# Shaping a nanobody against a SPOR domain protein

The target was a SPOR domain-containing protein from Proteus mirabilis, possibly a single domain of it: PQPVSSSIAIAQGYYVQVGALSNQTNAQTWLTELTNALNTQGVINTTDGLHKVQLGPYSSKAQAETIKSALKQSKNIDGFIVSQ

The starting nanobody was: QVQLVESGGGLVQAGGSLRLSCAVSGRTDSRFTFGWFRQAPGKEREFVAGIRWKGDRTYVADSAKGRFTISRDNAKNSVYLQMDSLKPEDTALYYCAAGFVYPGSSYFRPEFFDYWGQGTQVTVSS

Computed backbone of the complex, before any changes:
Amino acid sequence: PQPVSSSIAIAQGYYVQVGALSNQTNAQTWLTELTNALNTQGVINTTDGLHKVQLGPYSSKAQAETIKSALKQSKNIDGFIVSQ
Amino acid sequence: QVQLVESGGGLVQAGGSLRLSCAVSGRTDSRFTFGWFRQAPGKEREFVAGIRWKGDRTYVADSAKGRFTISRDNAKNSVYLQMDSLKPEDTALYYCAAGFVYPGSSYFRPEFFDYWGQGTQVTVSS
């Protein structure tokens, strides 16, 4: 499928941001690894050439906190929660 | 953009110490993470330590925990790596790098960093 996710409006909800990269392919690769590992969804949120890797959307902050904890436990990643 | 120049490498005996410096010039961004990577002959470049340009968060790879400390001085536009209790396996070319990434020991890959210095050699003799 066409990688057009960066042109799609970001759905409202809570997200766990794990980082940002200037290289789009690397950002997508990382996103794919994390979504597969945590059996969840995510997006690349691009602003000014910076590709933010975000898991979500989640309907509650509690759900996002669960994902943030899973990231730390399984991957030693310190993500942070953002909302749209 | 950003230019990075490392210094402070050299030859040191096992158990000794070195302090590496990374001079940062050009436009900095508070969202940058600066990292030290190293590459020994025949091995892939590996993450050593990282620090955000703003805030207090640092990360140190398991192989370096308790021995290496990363720090920064924003007024001097510099990032430092204090290396103590050096071992022969720490021998490598050490690189300073910068990028928009949240460092952690398991997910800091060289391809996540956009700006790189030329490296400074650290050689630890037994």

Residues were numbered sequentially along each chain, with no antibody numbering scheme. All structures and binding outcomes here came from prediction, and none was measured.

## The site

The site spanned helices, strands and loops, and the nanobody met it mainly through CDR3. Binder Tyr107 rested against target Trp30 and Ile77, and binder Phe112 against target Leu21 and Trp30. On the strands, binder Phe100 contacted target Leu50, while binder Tyr102 covered target Gly19 and Phe80.

Among the polar contacts, binder Arg109 formed a salt bridge with target Glu33, and binder Glu111 and Asp114 hydrogen-bonded to target Asn26 and Ser22, respectively. CDR2 added a salt bridge from Arg57 to target Asp78. Each candidate was made from the best design so far, the current lead, and compared with it.

## The target loop around Asn76 and Asp78

The first candidate combined K54R/P103G, in CDR2 and CDR3, at positions that had no stable contact with the target. Predicted binding was improved, and both substitutions were kept. Arg54 still found no steady partner, and Gly103 only grazed target Asn76 and Ile77. However, backbone-to-backbone hydrogen bonds appeared between binder Tyr102 and target Asp78, and between binder Gly104 and target Asn76, while binder Arg57 came near the likewise positive target Lys72. Removing proline may have freed CDR3 to pair with the target backbone, although neither substitution was tested alone.

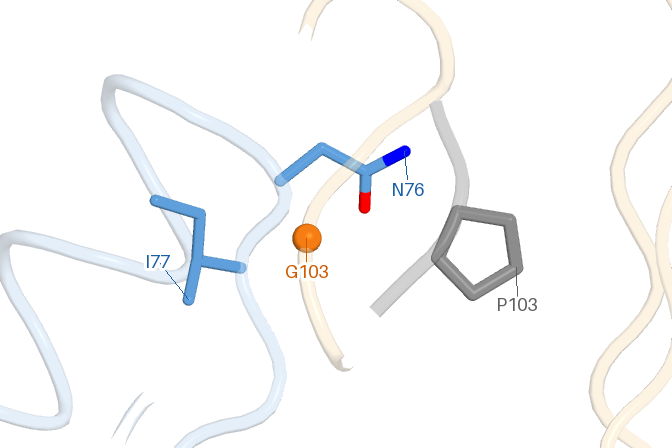
P103G is shown near target Asn76 and Ile77, with the old binder laid onto the new pose, the old side chain gray, the new residue orange and target residues blue. The close-ups each come from a single predicted structure, whose polar contacts are dashed; only those that persist from model to model count as bonds in the text.

R57S/G104P replaced the arginine paired with target Asp78 and the glycine bonded to target Asn76. This candidate ranked lower than the current lead. No reliable binding pose emerged. Serine cannot form a salt bridge, and proline restricts the backbone and lacks an amide hydrogen, so either could have contributed.

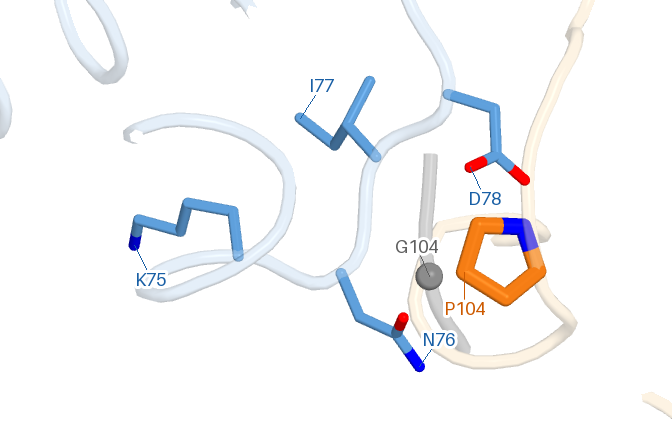
G104P is shown beside target Lys75, Asn76, Ile77 and Asp78.

Y102S/G104V changed the same glycine along with Tyr102, which lay against target Val18, Gly19 and Phe80 and shared backbone hydrogen bonds with Val18 and Asp78. The modelled interaction got weaker. The binder could not be placed with confidence, perhaps because serine offered little packing surface or because branched valine strained the loop.

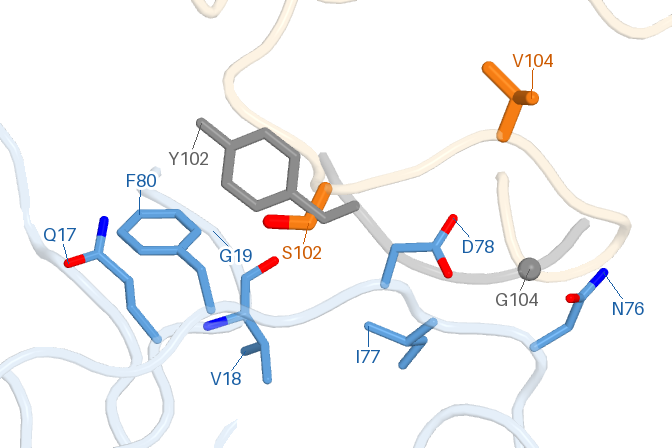
Y102S/G104V is shown with target residues including Val18, Gly19, Asn76 and Phe80.

Y59R/G104D exchanged a CDR2 tyrosine that hydrogen-bonded to target Asp78, together with the glycine at target Asn76. Predicted binding was sharply reduced. The pose was uncertain. A carboxylate at position 104 might have been unwelcome near the acidic target Asp78, but its effect could not be separated from that of losing the tyrosine.

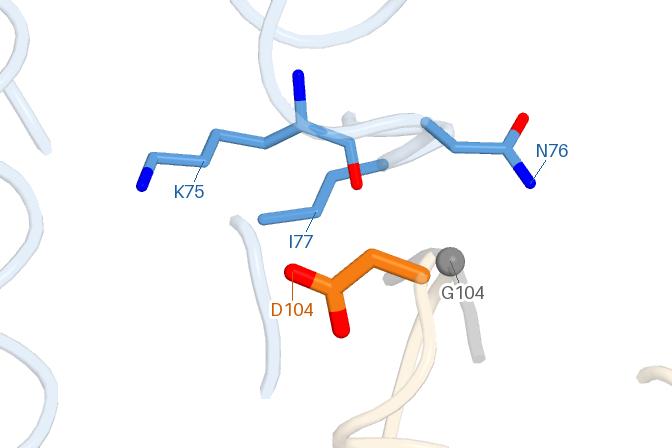
G104D is shown near target Lys75, Asn76 and Ile77.

R57W put a bulky aromatic ring in place of the arginine that bridged to target Asp78 and sat near target Lys72. It was predicted to be damaging. Trp57 made no lasting contact, and binder Tyr59 also lost its hydrogen bond to Asp78. Depriving that aspartate of polar partners probably outweighed any relief of repulsion from Lys72.

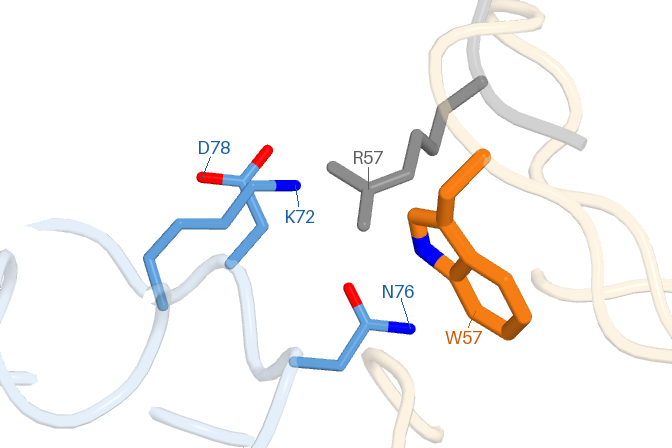
R57W is shown with target Lys72, Asn76 and Asp78.

## The Trp30 patch and its neighbouring loop

F112M substituted a flexible thioether for the CDR3 ring that touched target Leu21, Asn26 and Trp30. The candidate ranked lower. With no dependable pose to inspect, one could only infer that a flat aromatic side chain suited this surface better.

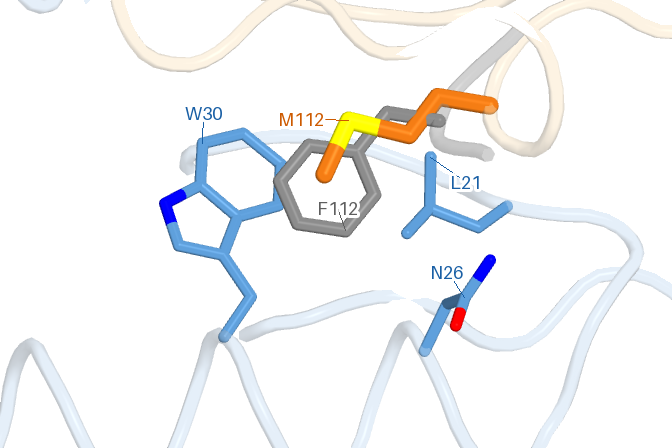
F112M is shown beside target Leu21, Asn26 and Trp30.

R52N/Y107F altered a CDR2 arginine that just brushed target Asp78 and a CDR3 tyrosine lying against target Trp30, Leu34, Lys75 and Ile77. The modelled interaction got stronger, and this became the current lead. Asn52 hydrogen-bonded to Asp78, and Phe107 stayed on Trp30 and Leu34. Binder Arg54 took over the Asp78 salt bridge from Arg57, which now leaned on target Lys72.

There were apparent costs: binder Asp56 approached the like charge of target Asp78, binder Tyr59 lost its bond to that residue, and binder Phe112 left target Leu21. The net gain could have come from the rearranged polar network, from removing a hydroxyl beside a hydrophobic patch, or from both.

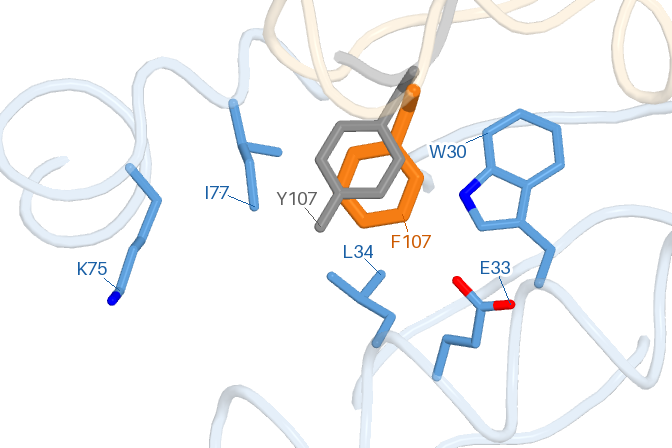
Y107F is shown among target Trp30, Glu33, Leu34, Lys75 and Ile77.

R54G/G103N removed the arginine now paired with target Asp78 and close to target Lys68, and enlarged a glycine that lightly touched target Val18, Asn76 and Ile77. The pair was predicted to be severely damaging. No convincing pose was found. Loss of the salt bridge and crowding within CDR3 were both plausible causes.

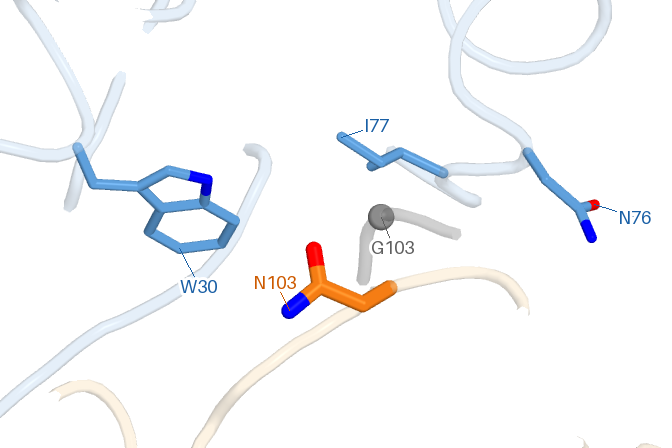
G103N is shown near target Trp30, Asn76 and Ile77.

## CDR3 across the strands and helix

Y102L/G104Q changed the tyrosine lying over target Val18, Gly19 and Phe80 and the glycine paired with the backbone of target Asn76. It ranked far below the current lead. Its placement was unresolved. Leucine kept hydrophobic character without the flat ring, and glutamine added bulk where there had been none, so either might have spoiled the fit.

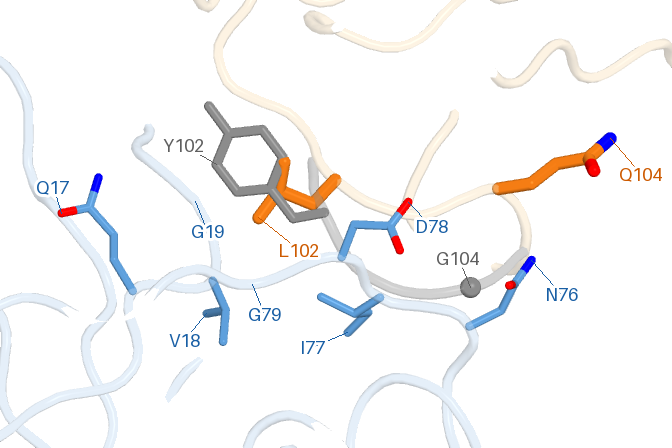
Y102L/G104Q is shown with target Gln17 to Gly19 and Asn76 to Gly79.

Y102E changed only that tyrosine, placing an acid at the position facing target Val18, Gly19 and Phe80. Predicted binding was greatly reduced. Although the pose was unreliable, this candidate showed that position 102 mattered by itself. Target Gly19, having no side chain, probably left a flat surface suited to a ring, whereas glutamate would have been costly to bury and possibly repelled by target Asp78.

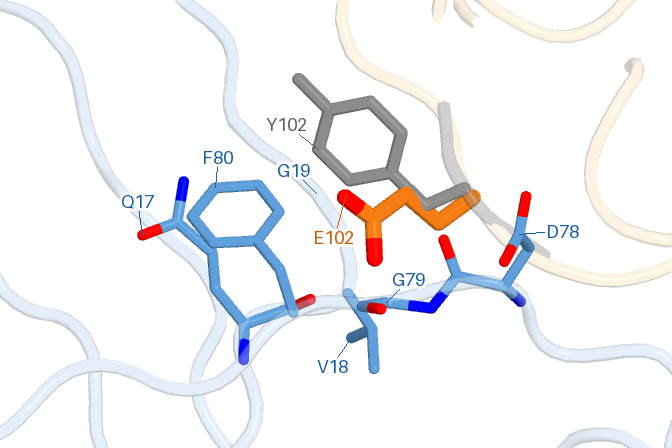
Y102E, laid onto the earlier design's pose, is shown with target residues including Val18, Gly19, Asp78 and Phe80.

F112L replaced a ring whose packing partner in the current lead was target Trp30. The modelled interaction weakened. Leu112 still reached Trp30, and binder Phe107 gained contact with target Ile77, but the backbone hydrogen bond between binder Glu111 and target Asn26 disappeared, as did the packing of binder Arg57 on target Lys72. The phenyl ring may have matched the tryptophan better and helped position the adjacent backbone.

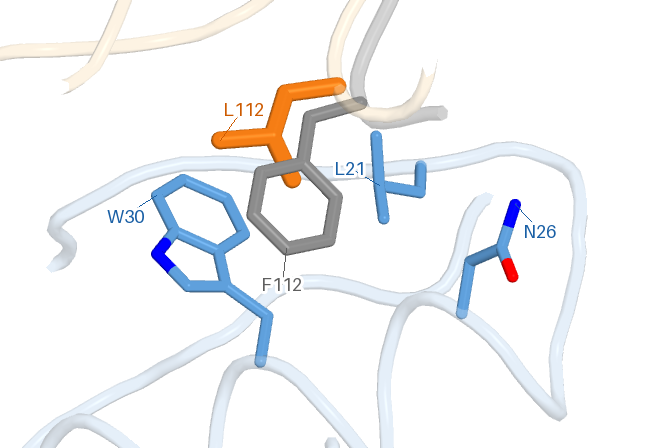
F112L is shown beside target Leu21, Asn26 and Trp30.

Y102G/G104T stripped away the side chain covering target Gly19 and Phe80 and added a branched one at the glycine bonded to target Asn76. This candidate ranked much lower. It gave no trustworthy pose, consistent with lost ring packing, a distorted loop, or both.

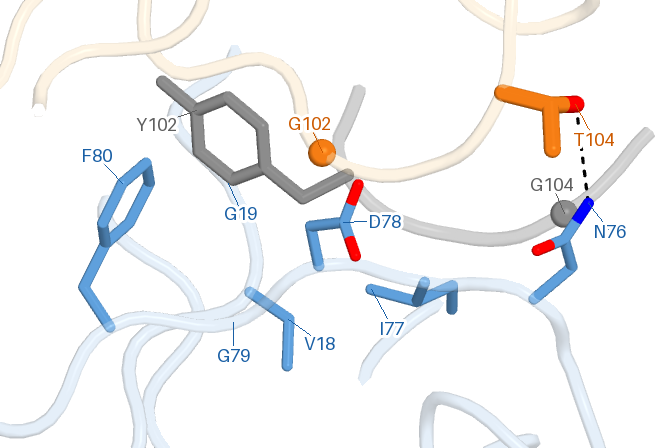
Y102G/G104T is shown with target Val18, Gly19 and Asn76 to Phe80.

F112M was then tried in the lead carrying R52N/Y107F, where Phe112 rested on target Trp30 alone. Predicted binding was reduced. Met112 settled on target Leu21 instead of Trp30, while binder Phe107 picked up target Ile77 and binder Arg57 stopped packing against target Lys72. Together with the leucine result, this suggested that hydrophobicity alone could not replace the ring at position 112.

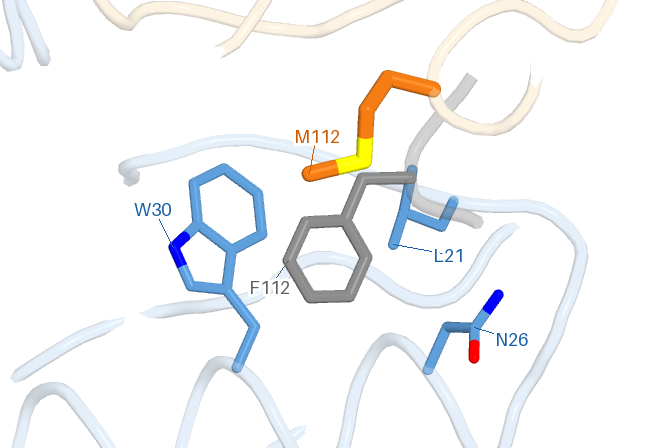
F112M is shown with target Leu21, Asn26 and Trp30.

G104R, on its own, placed a long cationic side chain on the residue whose backbone bonded to target Asn76. It was predicted to be highly damaging. The complex could not be modelled confidently. Every replacement of Gly104, whatever its chemistry, had appeared in a lower-ranking candidate, so the loop likely depended on glycine's small size or backbone freedom, though only arginine was tested in isolation.

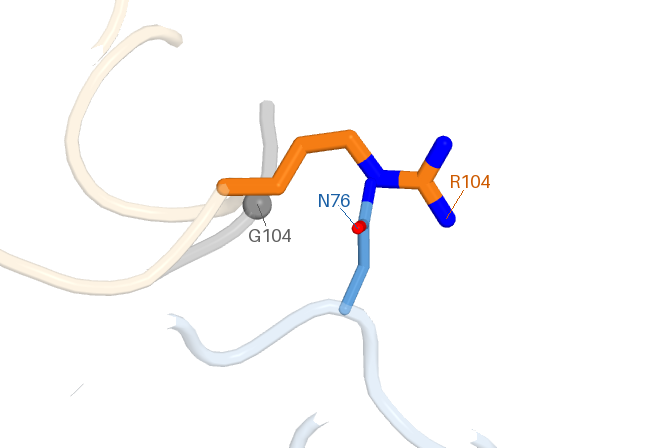
G104R, laid onto the earlier design's pose, is shown beside target Asn76.

Y102L/D114Q changed the tyrosine on the target strands and an aspartate that touched target Leu21 and Ser22, hydrogen-bonding to the serine's side chain and backbone. The modelled interaction became much weaker. No clear pose remained. The longer, neutral glutamine might have disrupted the serine bonds, but losing the ring at position 102 could have been sufficient.

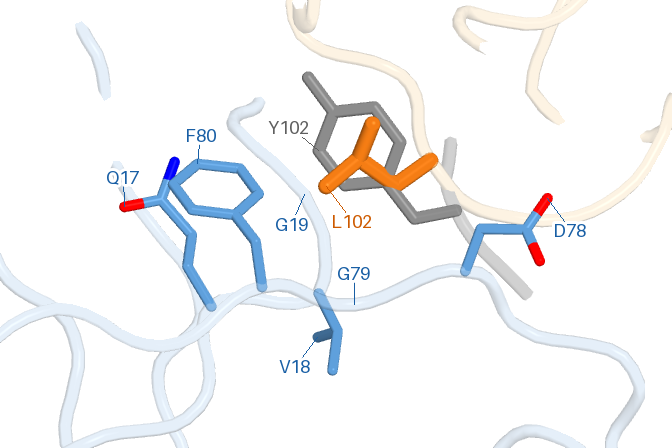
Y102L is shown with target Gln17 to Gly19 and Asp78 to Phe80.

## Contacts at Phe80 and Trp30

R31G deleted a CDR1 side chain that lay against target Phe80. Predicted binding fell steeply. The binder's position was uncertain, and the arginine may have been supporting it by stacking on the aromatic ring.

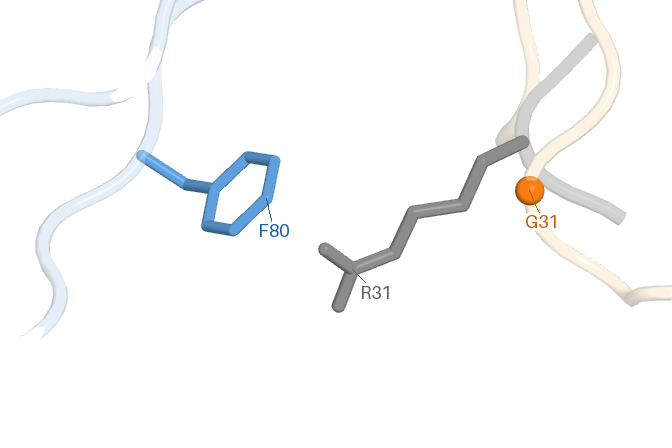
R31G is shown beside target Phe80.

R31K exchanged the same arginine at target Phe80 for another long, positive residue. It ranked far lower than the current lead. Lys31 still touched Phe80, and binder Phe112 even regained target Leu21, so the contacts did not explain the drop. Arginine's flat guanidinium group, absent from both lysine and glycine, may have mattered more than charge alone.

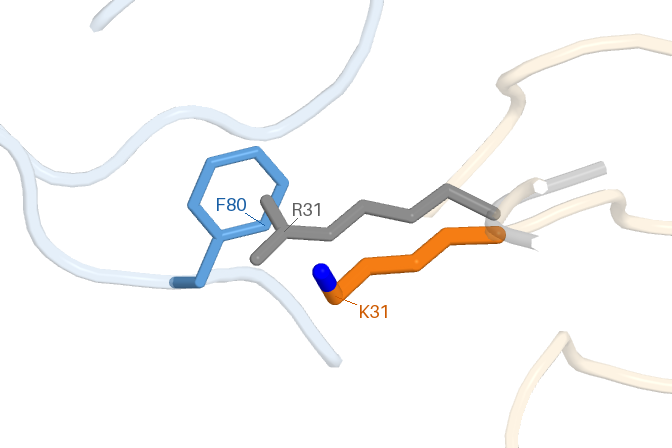
R31K is shown next to target Phe80.

V101N introduced a polar amide in place of a CDR3 valine that contacted target Trp30. It was predicted to be strongly advantageous and was kept. Asn101 remained against Trp30, and binder Phe107 gained contact with target Glu33. Two like-charge pairings disappeared, binder Asp56 with target Asp78 and binder Arg57 with target Lys72, and the latter pair also stopped packing together. A subtle shift of the binder may have eased repulsion, although the local contact at position 101 did not account for so large a gain.

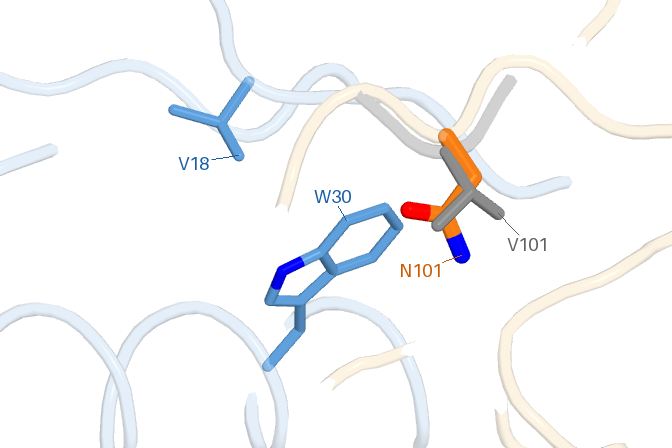
V101N is shown with target Val18 and Trp30.

## The whole interface

The best design carried R52N/K54R/V101N/P103G/Y107F, ranked far higher than the starting nanobody and had a confidently predicted interface.

Its sequence was: QVQLVESGGGLVQAGGSLRLSCAVSGRTDSRFTFGWFRQAPGKEREFVAGINWRGDRTYVADSAKGRFTISRDNAKNSVYLQMDSLKPEDTALYYCAAGFNYGGSSFFRPEFFDYWGQGTQVTVSS

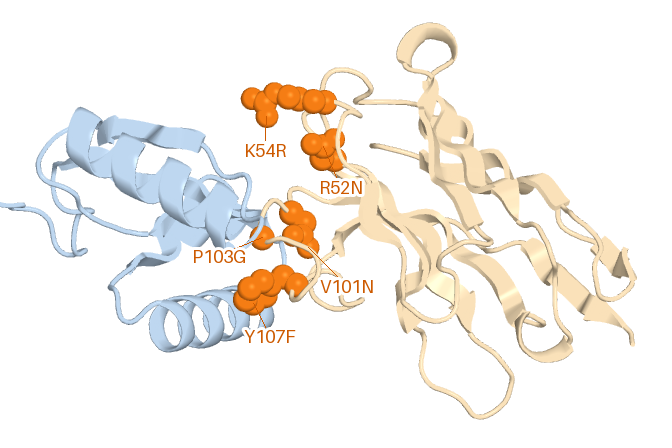
The final complex is shown with the target pale blue, the binder pale orange and side chains that differ from the start as orange spheres.

The predictions favored a CDR3 that paired with the target backbone and laid aromatic rings over its surface. Binder Phe100 bonded to the backbone of target Ala20, and binder Tyr102 to those of target Val18 and Asp78, while also covering Gly19 and Phe80. Glycines followed at binder positions 103 and 104, with the firmer evidence at 104. Around target Trp30, the preferred binder residues were Asn101, Phe112 and Phe107, the last introduced only together with Asn52.

At the edges, the predictions favored binder Arg31 and a positive CDR2 partner for target Asp78, finally Arg54, with binder Arg57 hydrogen-bonding to target Asn76. Binder Arg109, Glu111 and Asp114 kept their polar links to target Glu33, Asn26 and Ser22, though none was tested alone. The changes to avoid were removing the ring at binder position 102 or 112, adding a side chain at 104, replacing Arg31 even with lysine, and leaving target Asp78 without a salt bridge.